The target is glutaredoxin from an unclassified Actinomycetota bacterium.

Target sequence: MSSILFVTRAGCMLCAEARPLVETEAARRGHAFEVADIDRLDWQARWGDRVPVVLRDGVEVLSGRFTRRLIRRALR

Starting nanobody, numbered sequentially along the chain: EVQLVESGGGLVQAGGSLRLSCAASGRISSSYVVGWFRQAPGKERTFVARILLMVDITYYADSVKGRFTISRDNAKNTVYLQMNSLKPEDTAIYYCAATPVSSISEEDYYWGQGTQVTVSS

All structures and binding effects described here came from prediction, and are best read as plausible estimates, since none was measured.

The first mutant carried I104E in the nanobody's CDR3, which was predicted to be beneficial. The starting design had no reliable binding pose, whereas the mutant settled onto the target with E104 just grazing target R40. Replacing a hydrophobic side chain with a carboxylate near an arginine may have improved the charge match, although the contact was too light to explain much. This mutant became the parent sequence.

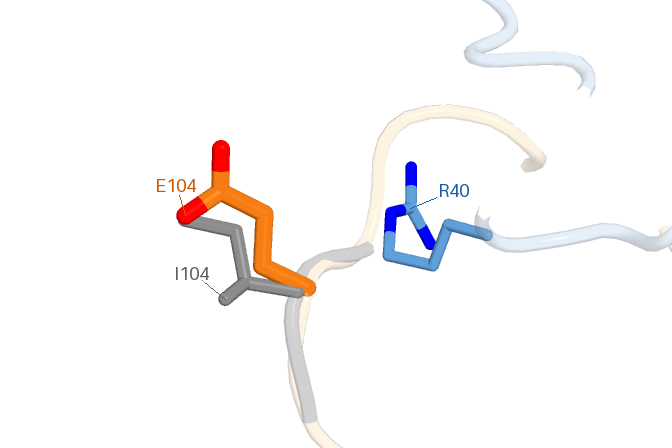
I104E beside target R40, with the old side chain in gray, the new one in orange and the target's residues in blue. Only one of the repeated predictions is pictured each time, with dashes for its possible hydrogen bonds; the text follows the consensus of the predictions, so the two can differ.

With V55L in CDR2, predicted affinity fell. V55 had rested against G58, in a loop of the target, and with leucine in its place the model could no longer position the nanobody with confidence. Glycine has no side chain and lets a partner come close to the backbone, so the shorter valine may have suited that spacing better.

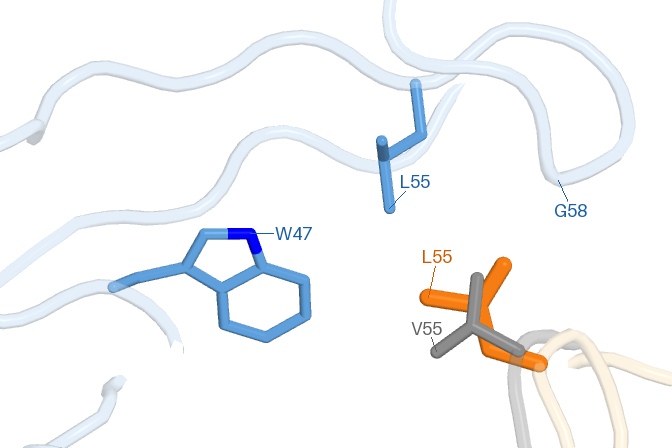
V55L with target W47, L55 and G58.

L52I, also in CDR2, was predicted to destabilize the complex. L52 had lain against W43, in a helix of the target, and the mutant had no dependable pose. Leucine and isoleucine are alike in size and hydrophobicity, but isoleucine branches closer to the backbone, which suggested that shape mattered for this contact.

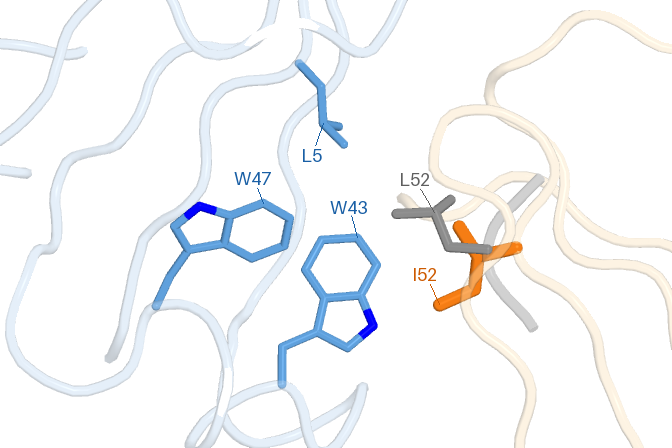
L52I with target L5, W43 and W47.

The CDR2 mutation T58R was expected to reduce affinity. T58 had only brushed target W43, yet the arginine mutant lacked a well-defined binding mode. So light a contact did not account for the loss, though a long, charged side chain may have been hard to accommodate there. The parent sequence still carried only I104E.

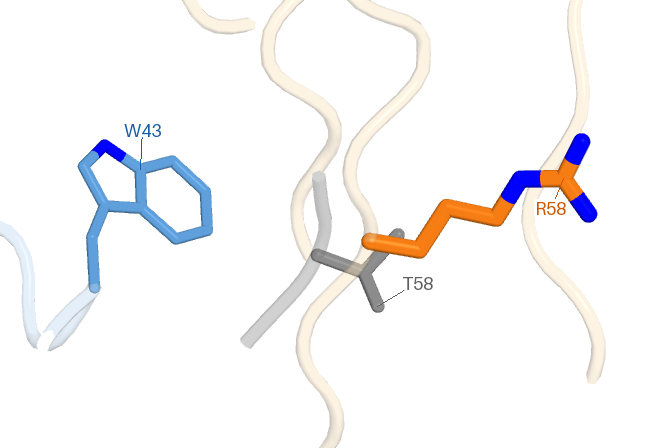
T58R next to target W43.

Y59S, one position further along CDR2, was predicted to be strongly advantageous. The tyrosine had leaned on target D42, whereas the serine formed a hydrogen bond to the backbone of target L41. Nanobody R50 gave up a salt bridge with D42 and gained packing against L41. Target W43 picked up a hydrogen bond from the backbone of nanobody T58, along with a contact from V101 in CDR3.

Removing the bulky ring probably let CDR2 sit closer to the target's L41–W43 stretch, where a small hydroxyl side chain could reach the main chain. The new fit apparently outweighed the lost salt bridge. Y59S joined I104E in the parent sequence.

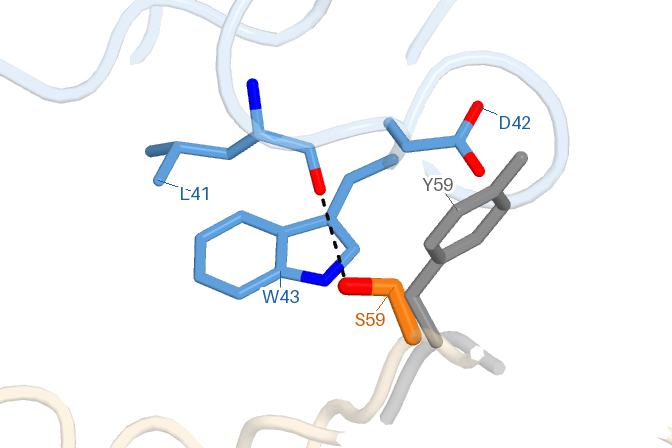
Y59S with target L41, D42 and W43.

The next mutant combined S59D in CDR2 with S102T in CDR3, and predicted affinity fell sharply. In the parent sequence, S59 had been hydrogen-bonded to the backbone of target L41, and S102 to target E34. The double mutant could not be placed reliably. Aspartate cannot normally donate a hydrogen bond and would bring a negative charge near target D42, while threonine's added methyl group might crowd the E34 contact. Either or both could have been responsible.

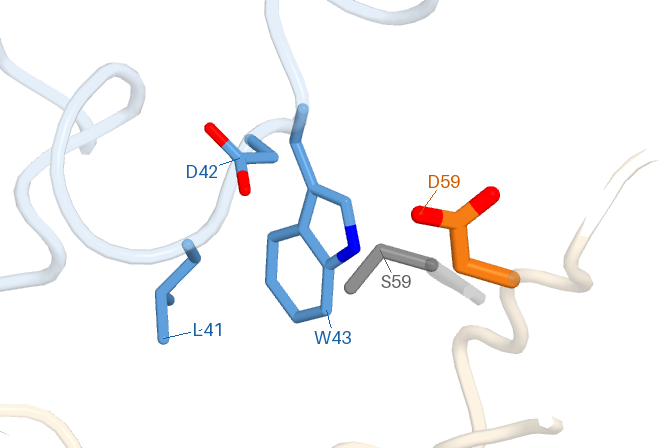
S59D with target L41, D42 and W43.

Together, I57L in CDR2 and S103K in CDR3 were expected to enhance affinity. L57 covered the same helical residues of the target as the isoleucine had: W43, R46 and W47. The indole rings and the aliphatic part of the arginine offer a good surface for a hydrophobic side chain. At position 103, the serine's backbone hydrogen bond to target R40 gave way to a glancing contact from the lysine.

On either side of K103, the backbone of S102 gained a hydrogen bond to target E34, and E104 formed a salt bridge with R40. Nanobody V101 lost its contact with target W43. A small resettling of CDR3 may have contributed, but the benefit could not be assigned to either mutation alone. Both were carried forward in the parent sequence.

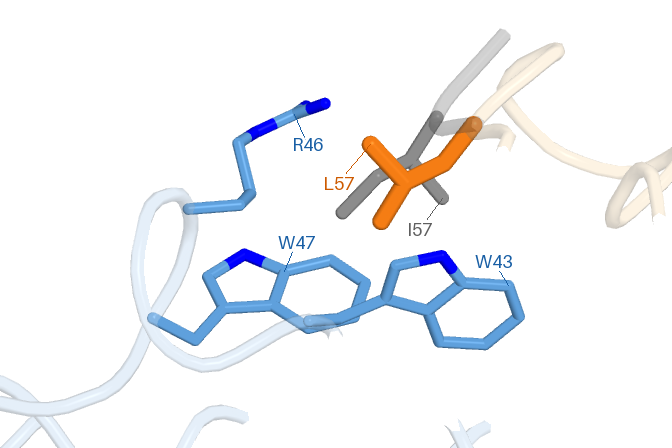
I57L against target W43, R46 and W47.

L57F was predicted to be highly deleterious. The phenylalanine still lay against target W43, R46 and W47, and nanobody V101 regained its contact with W43, but the backbone hydrogen bond from S102 to target E34 disappeared. The larger, more rigid ring may have altered how the nanobody was seated, with consequences as far away as CDR3. Touching the same residues was not enough to preserve the predicted affinity.

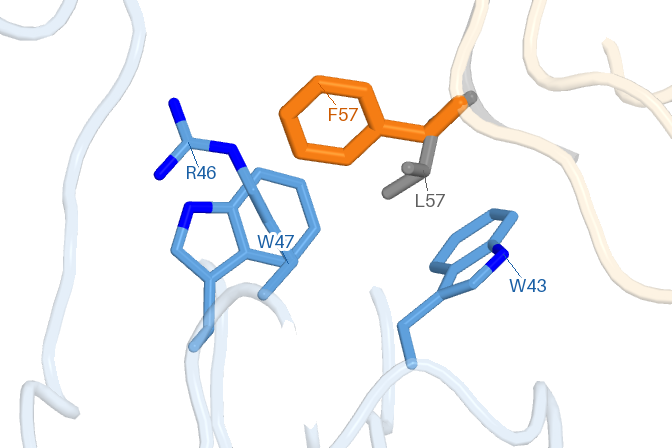
L57F against target W43, R46 and W47.

Predicted affinity dropped steeply with K103G. The lysine had made only marginal contact with target R40, and the glycine actually formed a backbone hydrogen bond to it. The losses lay elsewhere: M54 in CDR2 came away from target S3 and L55, and the backbone of nanobody S102 no longer bonded to target E34. Glycine may have made CDR3 too flexible to hold its arrangement, although the local contacts did not explain why CDR2 was affected.

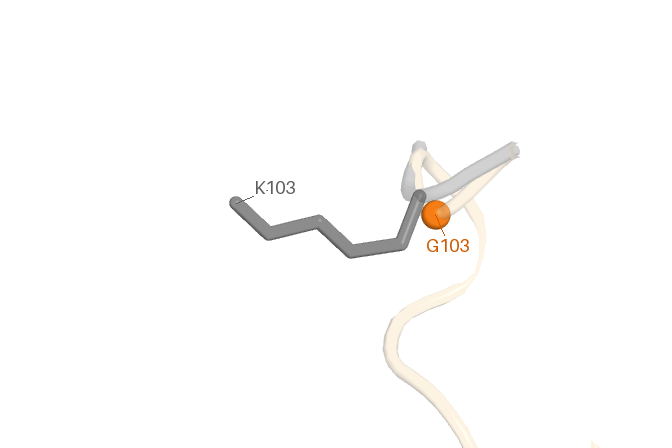
K103G, with no target residue close enough to be drawn.

The mutant with L52R was predicted to be severely damaged in its binding. The leucine's packing against target W43 was replaced by no credible pose at all. Arginine would put a long, charged side chain among the target's L5, L41, W43 and W47, a hydrophobic setting that probably could not compensate for burying the charge.

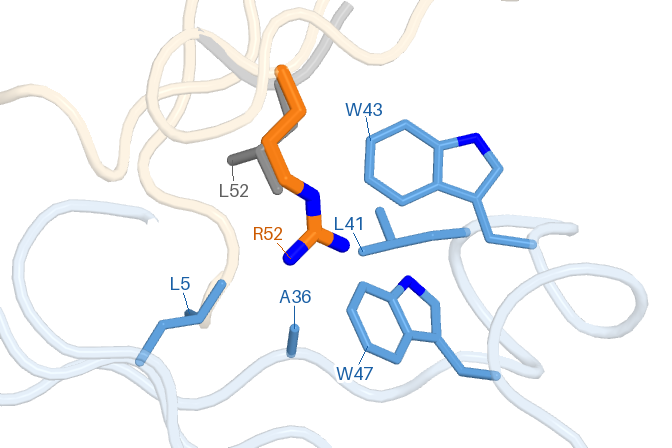
L52R with target L5, A36, L41, W43 and W47.

S102H in CDR3 was expected to reduce affinity considerably. The serine had bonded to target E34 through both its backbone and its hydroxyl group, and had also nestled against V35 on the same strand. Histidine kept a side-chain hydrogen bond to E34 but lost the backbone bond and the V35 contact, and nanobody R50 lost its packing on target L41. The imidazole ring was probably too large to let the loop lie close along the strand.

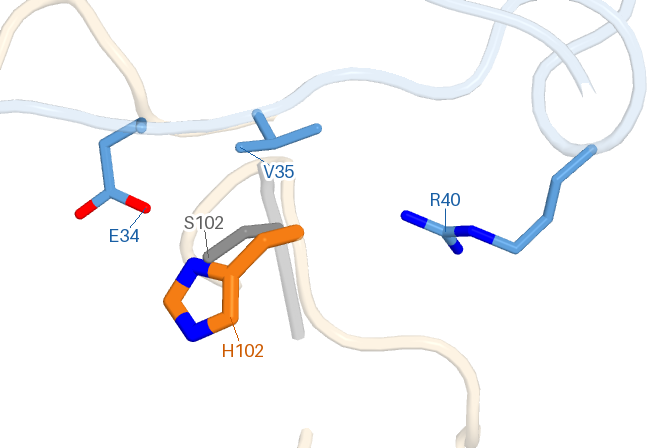
S102H with target E34, V35 and R40.

Pairing R50F with L52I in CDR2 was predicted to destabilize the complex greatly. R50 had formed a hydrogen bond to the backbone of target L41 while lying against L41 and W43, but F50 made no persistent contact with the target. The nanobody moved to a different pose, with I52 touching target L5 instead of W43.

Nanobody V33 gained a contact with target L41, but S31 left target E34, and M54 left target L55 and G58. Phenylalanine cannot reproduce arginine's hydrogen bond, which may have contributed. Since L52I had already been unfavorable in an earlier background, however, the loss could not be pinned on R50F.

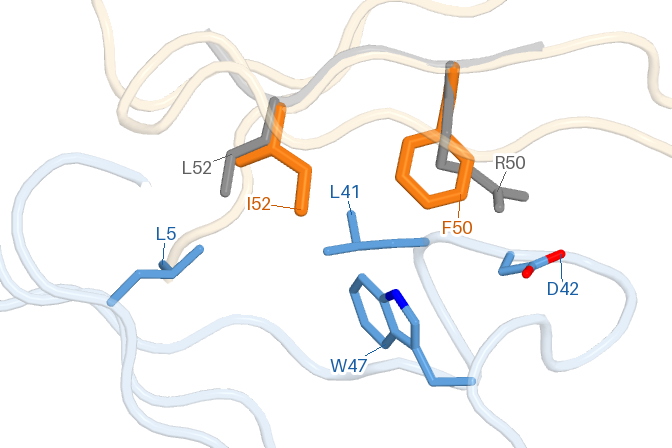
R50F and L52I with target L5, L41, D42 and W47, with the old binder laid onto the new pose.

L52I alone, now in the parent sequence carrying I57L, Y59S, S103K and I104E, was predicted to be strongly deleterious. Where leucine had contacted target W43, isoleucine again left the complex without a trustworthy pose. The improvements made elsewhere had not made this position more forgiving, and L52I could by itself have accounted for the poor result of the preceding double mutant.

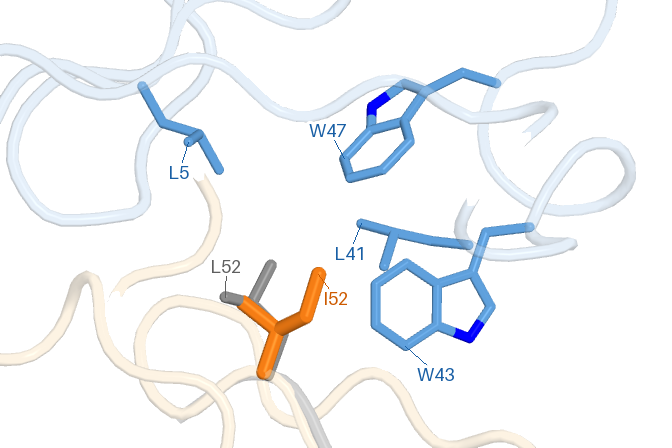
L52I in the updated parent sequence, with target L5, L41, W43 and W47.

L52Y also brought a large fall in predicted affinity. The tyrosine kept the contact with target W43 and reached L41 as well. Nanobody V55 gained packing against target W43 and W47 and a backbone hydrogen bond to R46. Meanwhile, nanobody R50 lost both its hydrogen bond to the L41 backbone and its packing on L41 and W43.

The ring seemed to have taken over the surface used by R50, and the new contacts did not make up for it. Taken with the isoleucine and arginine mutants, this suggested that position 52 needed leucine's particular size and shape as well as its hydrophobicity.

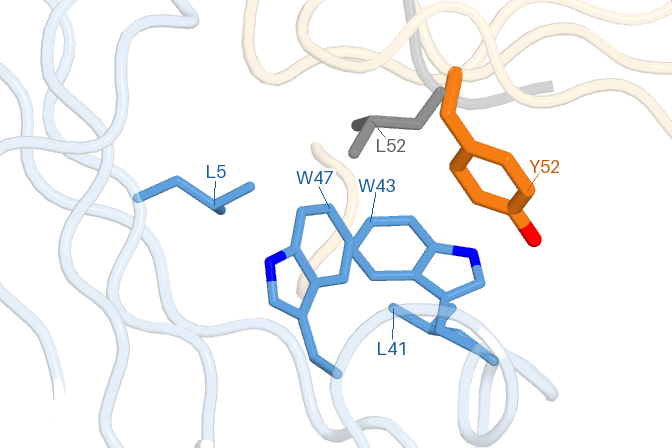
L52Y with target L5, L41, W43 and W47.

In CDR3, V101T was predicted to be deleterious. Like valine, threonine sat against target A36 and made a backbone hydrogen bond to R40. It added a hydrogen bond to the backbone of target V35, and nanobody S102 gained a main-chain bond with V35 too. These gains did not explain the outcome. One possibility was that, near target L5, A36 and L41, burying a hydroxyl in place of a methyl group cost more than the new bonds returned.

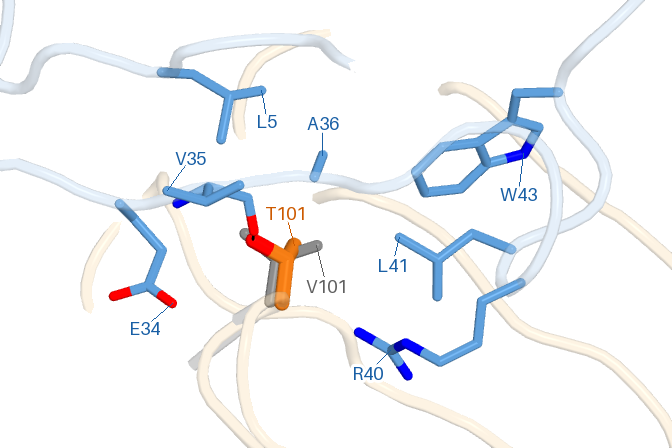
V101T with target L5, V35, A36, R40 and L41.

S102G was predicted to be neutral. Glycine lost the side-chain hydrogen bond to target E34 and the packing on V35, but kept the backbone bond to E34. Nanobody P100 gained a contact with E34, and V101 with target W43, which may have offset the losses. Set beside the histidine mutant, this suggested that small size and the backbone bond mattered more than the hydroxyl. The parent sequence kept its serine.

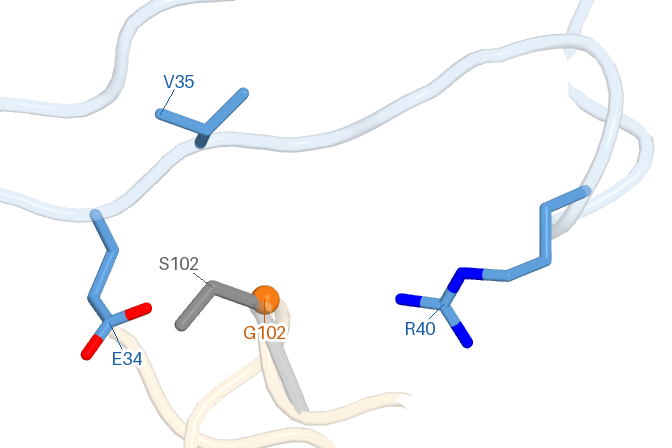
S102G with target E34, V35 and R40.

V101E was expected to be very damaging to affinity. Valine had provided packing on target A36 and a backbone hydrogen bond to R40, and with glutamate no convincing pose remained. The carboxylate would face a largely nonpolar patch with the target's acidic E34 and D37 nearby. Together with the milder loss for threonine, this pointed to a preference for a nonpolar side chain here.

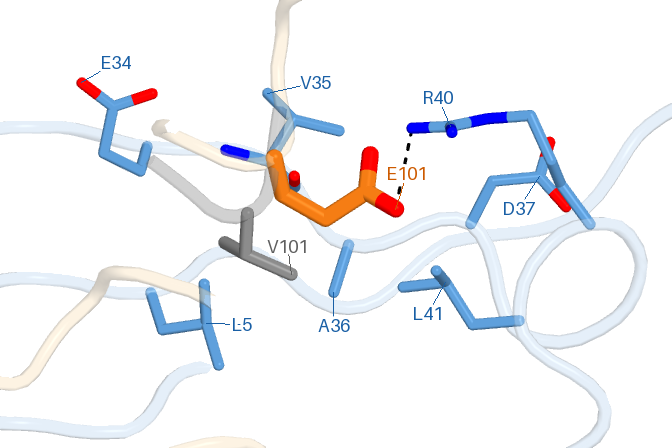
V101E with target L5, E34, A36, D37, R40 and L41.

The best design overall was the parent sequence carrying I57L, Y59S, S103K and I104E. Its predicted binding was far better than that of the starting nanobody, and its interface was modelled with confidence.

Final sequence: EVQLVESGGGLVQAGGSLRLSCAASGRISSSYVVGWFRQAPGKERTFVARILLMVDLTSYADSVKGRFTISRDNAKNTVYLQMNSLKPEDTAIYYCAATPVSKESEEDYYWGQGTQVTVSS

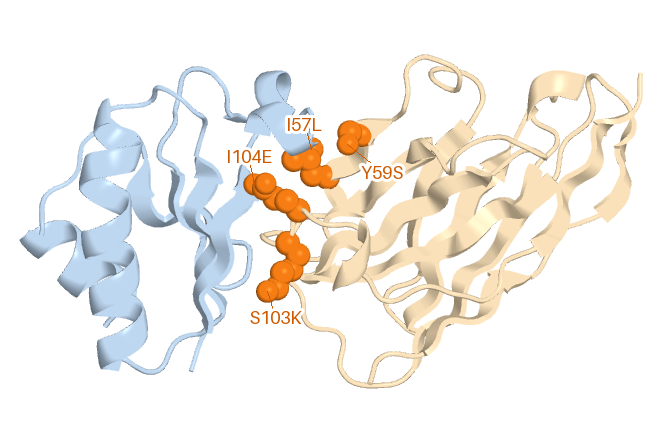
The whole final complex, with the target in pale blue, the nanobody in pale orange and the side chains that differ from the start as orange spheres.

The predictions favored a binder that covered the hydrophobic surface around target W43 with closely fitting side chains, mostly from CDR2. Leucine was preferred at nanobody position 52, against W43, and suited position 57, against W43, R46 and W47. R50 and the small S59 bonded to the backbone of target L41, while the backbone of T58 bonded to W43. Nanobody V55 fitted against target G58, and M54 spanned target S3, L5, L55 and G58. Contacts from nanobody S31 to target E34 and from framework K65 to target D42 rounded out the interface, though M54, S31 and K65 were never varied.

In CDR3, the predictions favored nonpolar valine at 101 against target A36, a small serine or glycine at 102 with its backbone bonded to target E34, lysine over glycine at 103, and glutamate at 104 to pair with target R40. They disfavored bulkier side chains at nanobody positions 52, 55, 57, 58, 59 and 102, a change of branching or a charge at 52, and polar or acidic residues at 101. Extra contacts were no guarantee of higher predicted affinity, particularly when they came at the expense of R50's hold on L41 or the backbone bond to E34.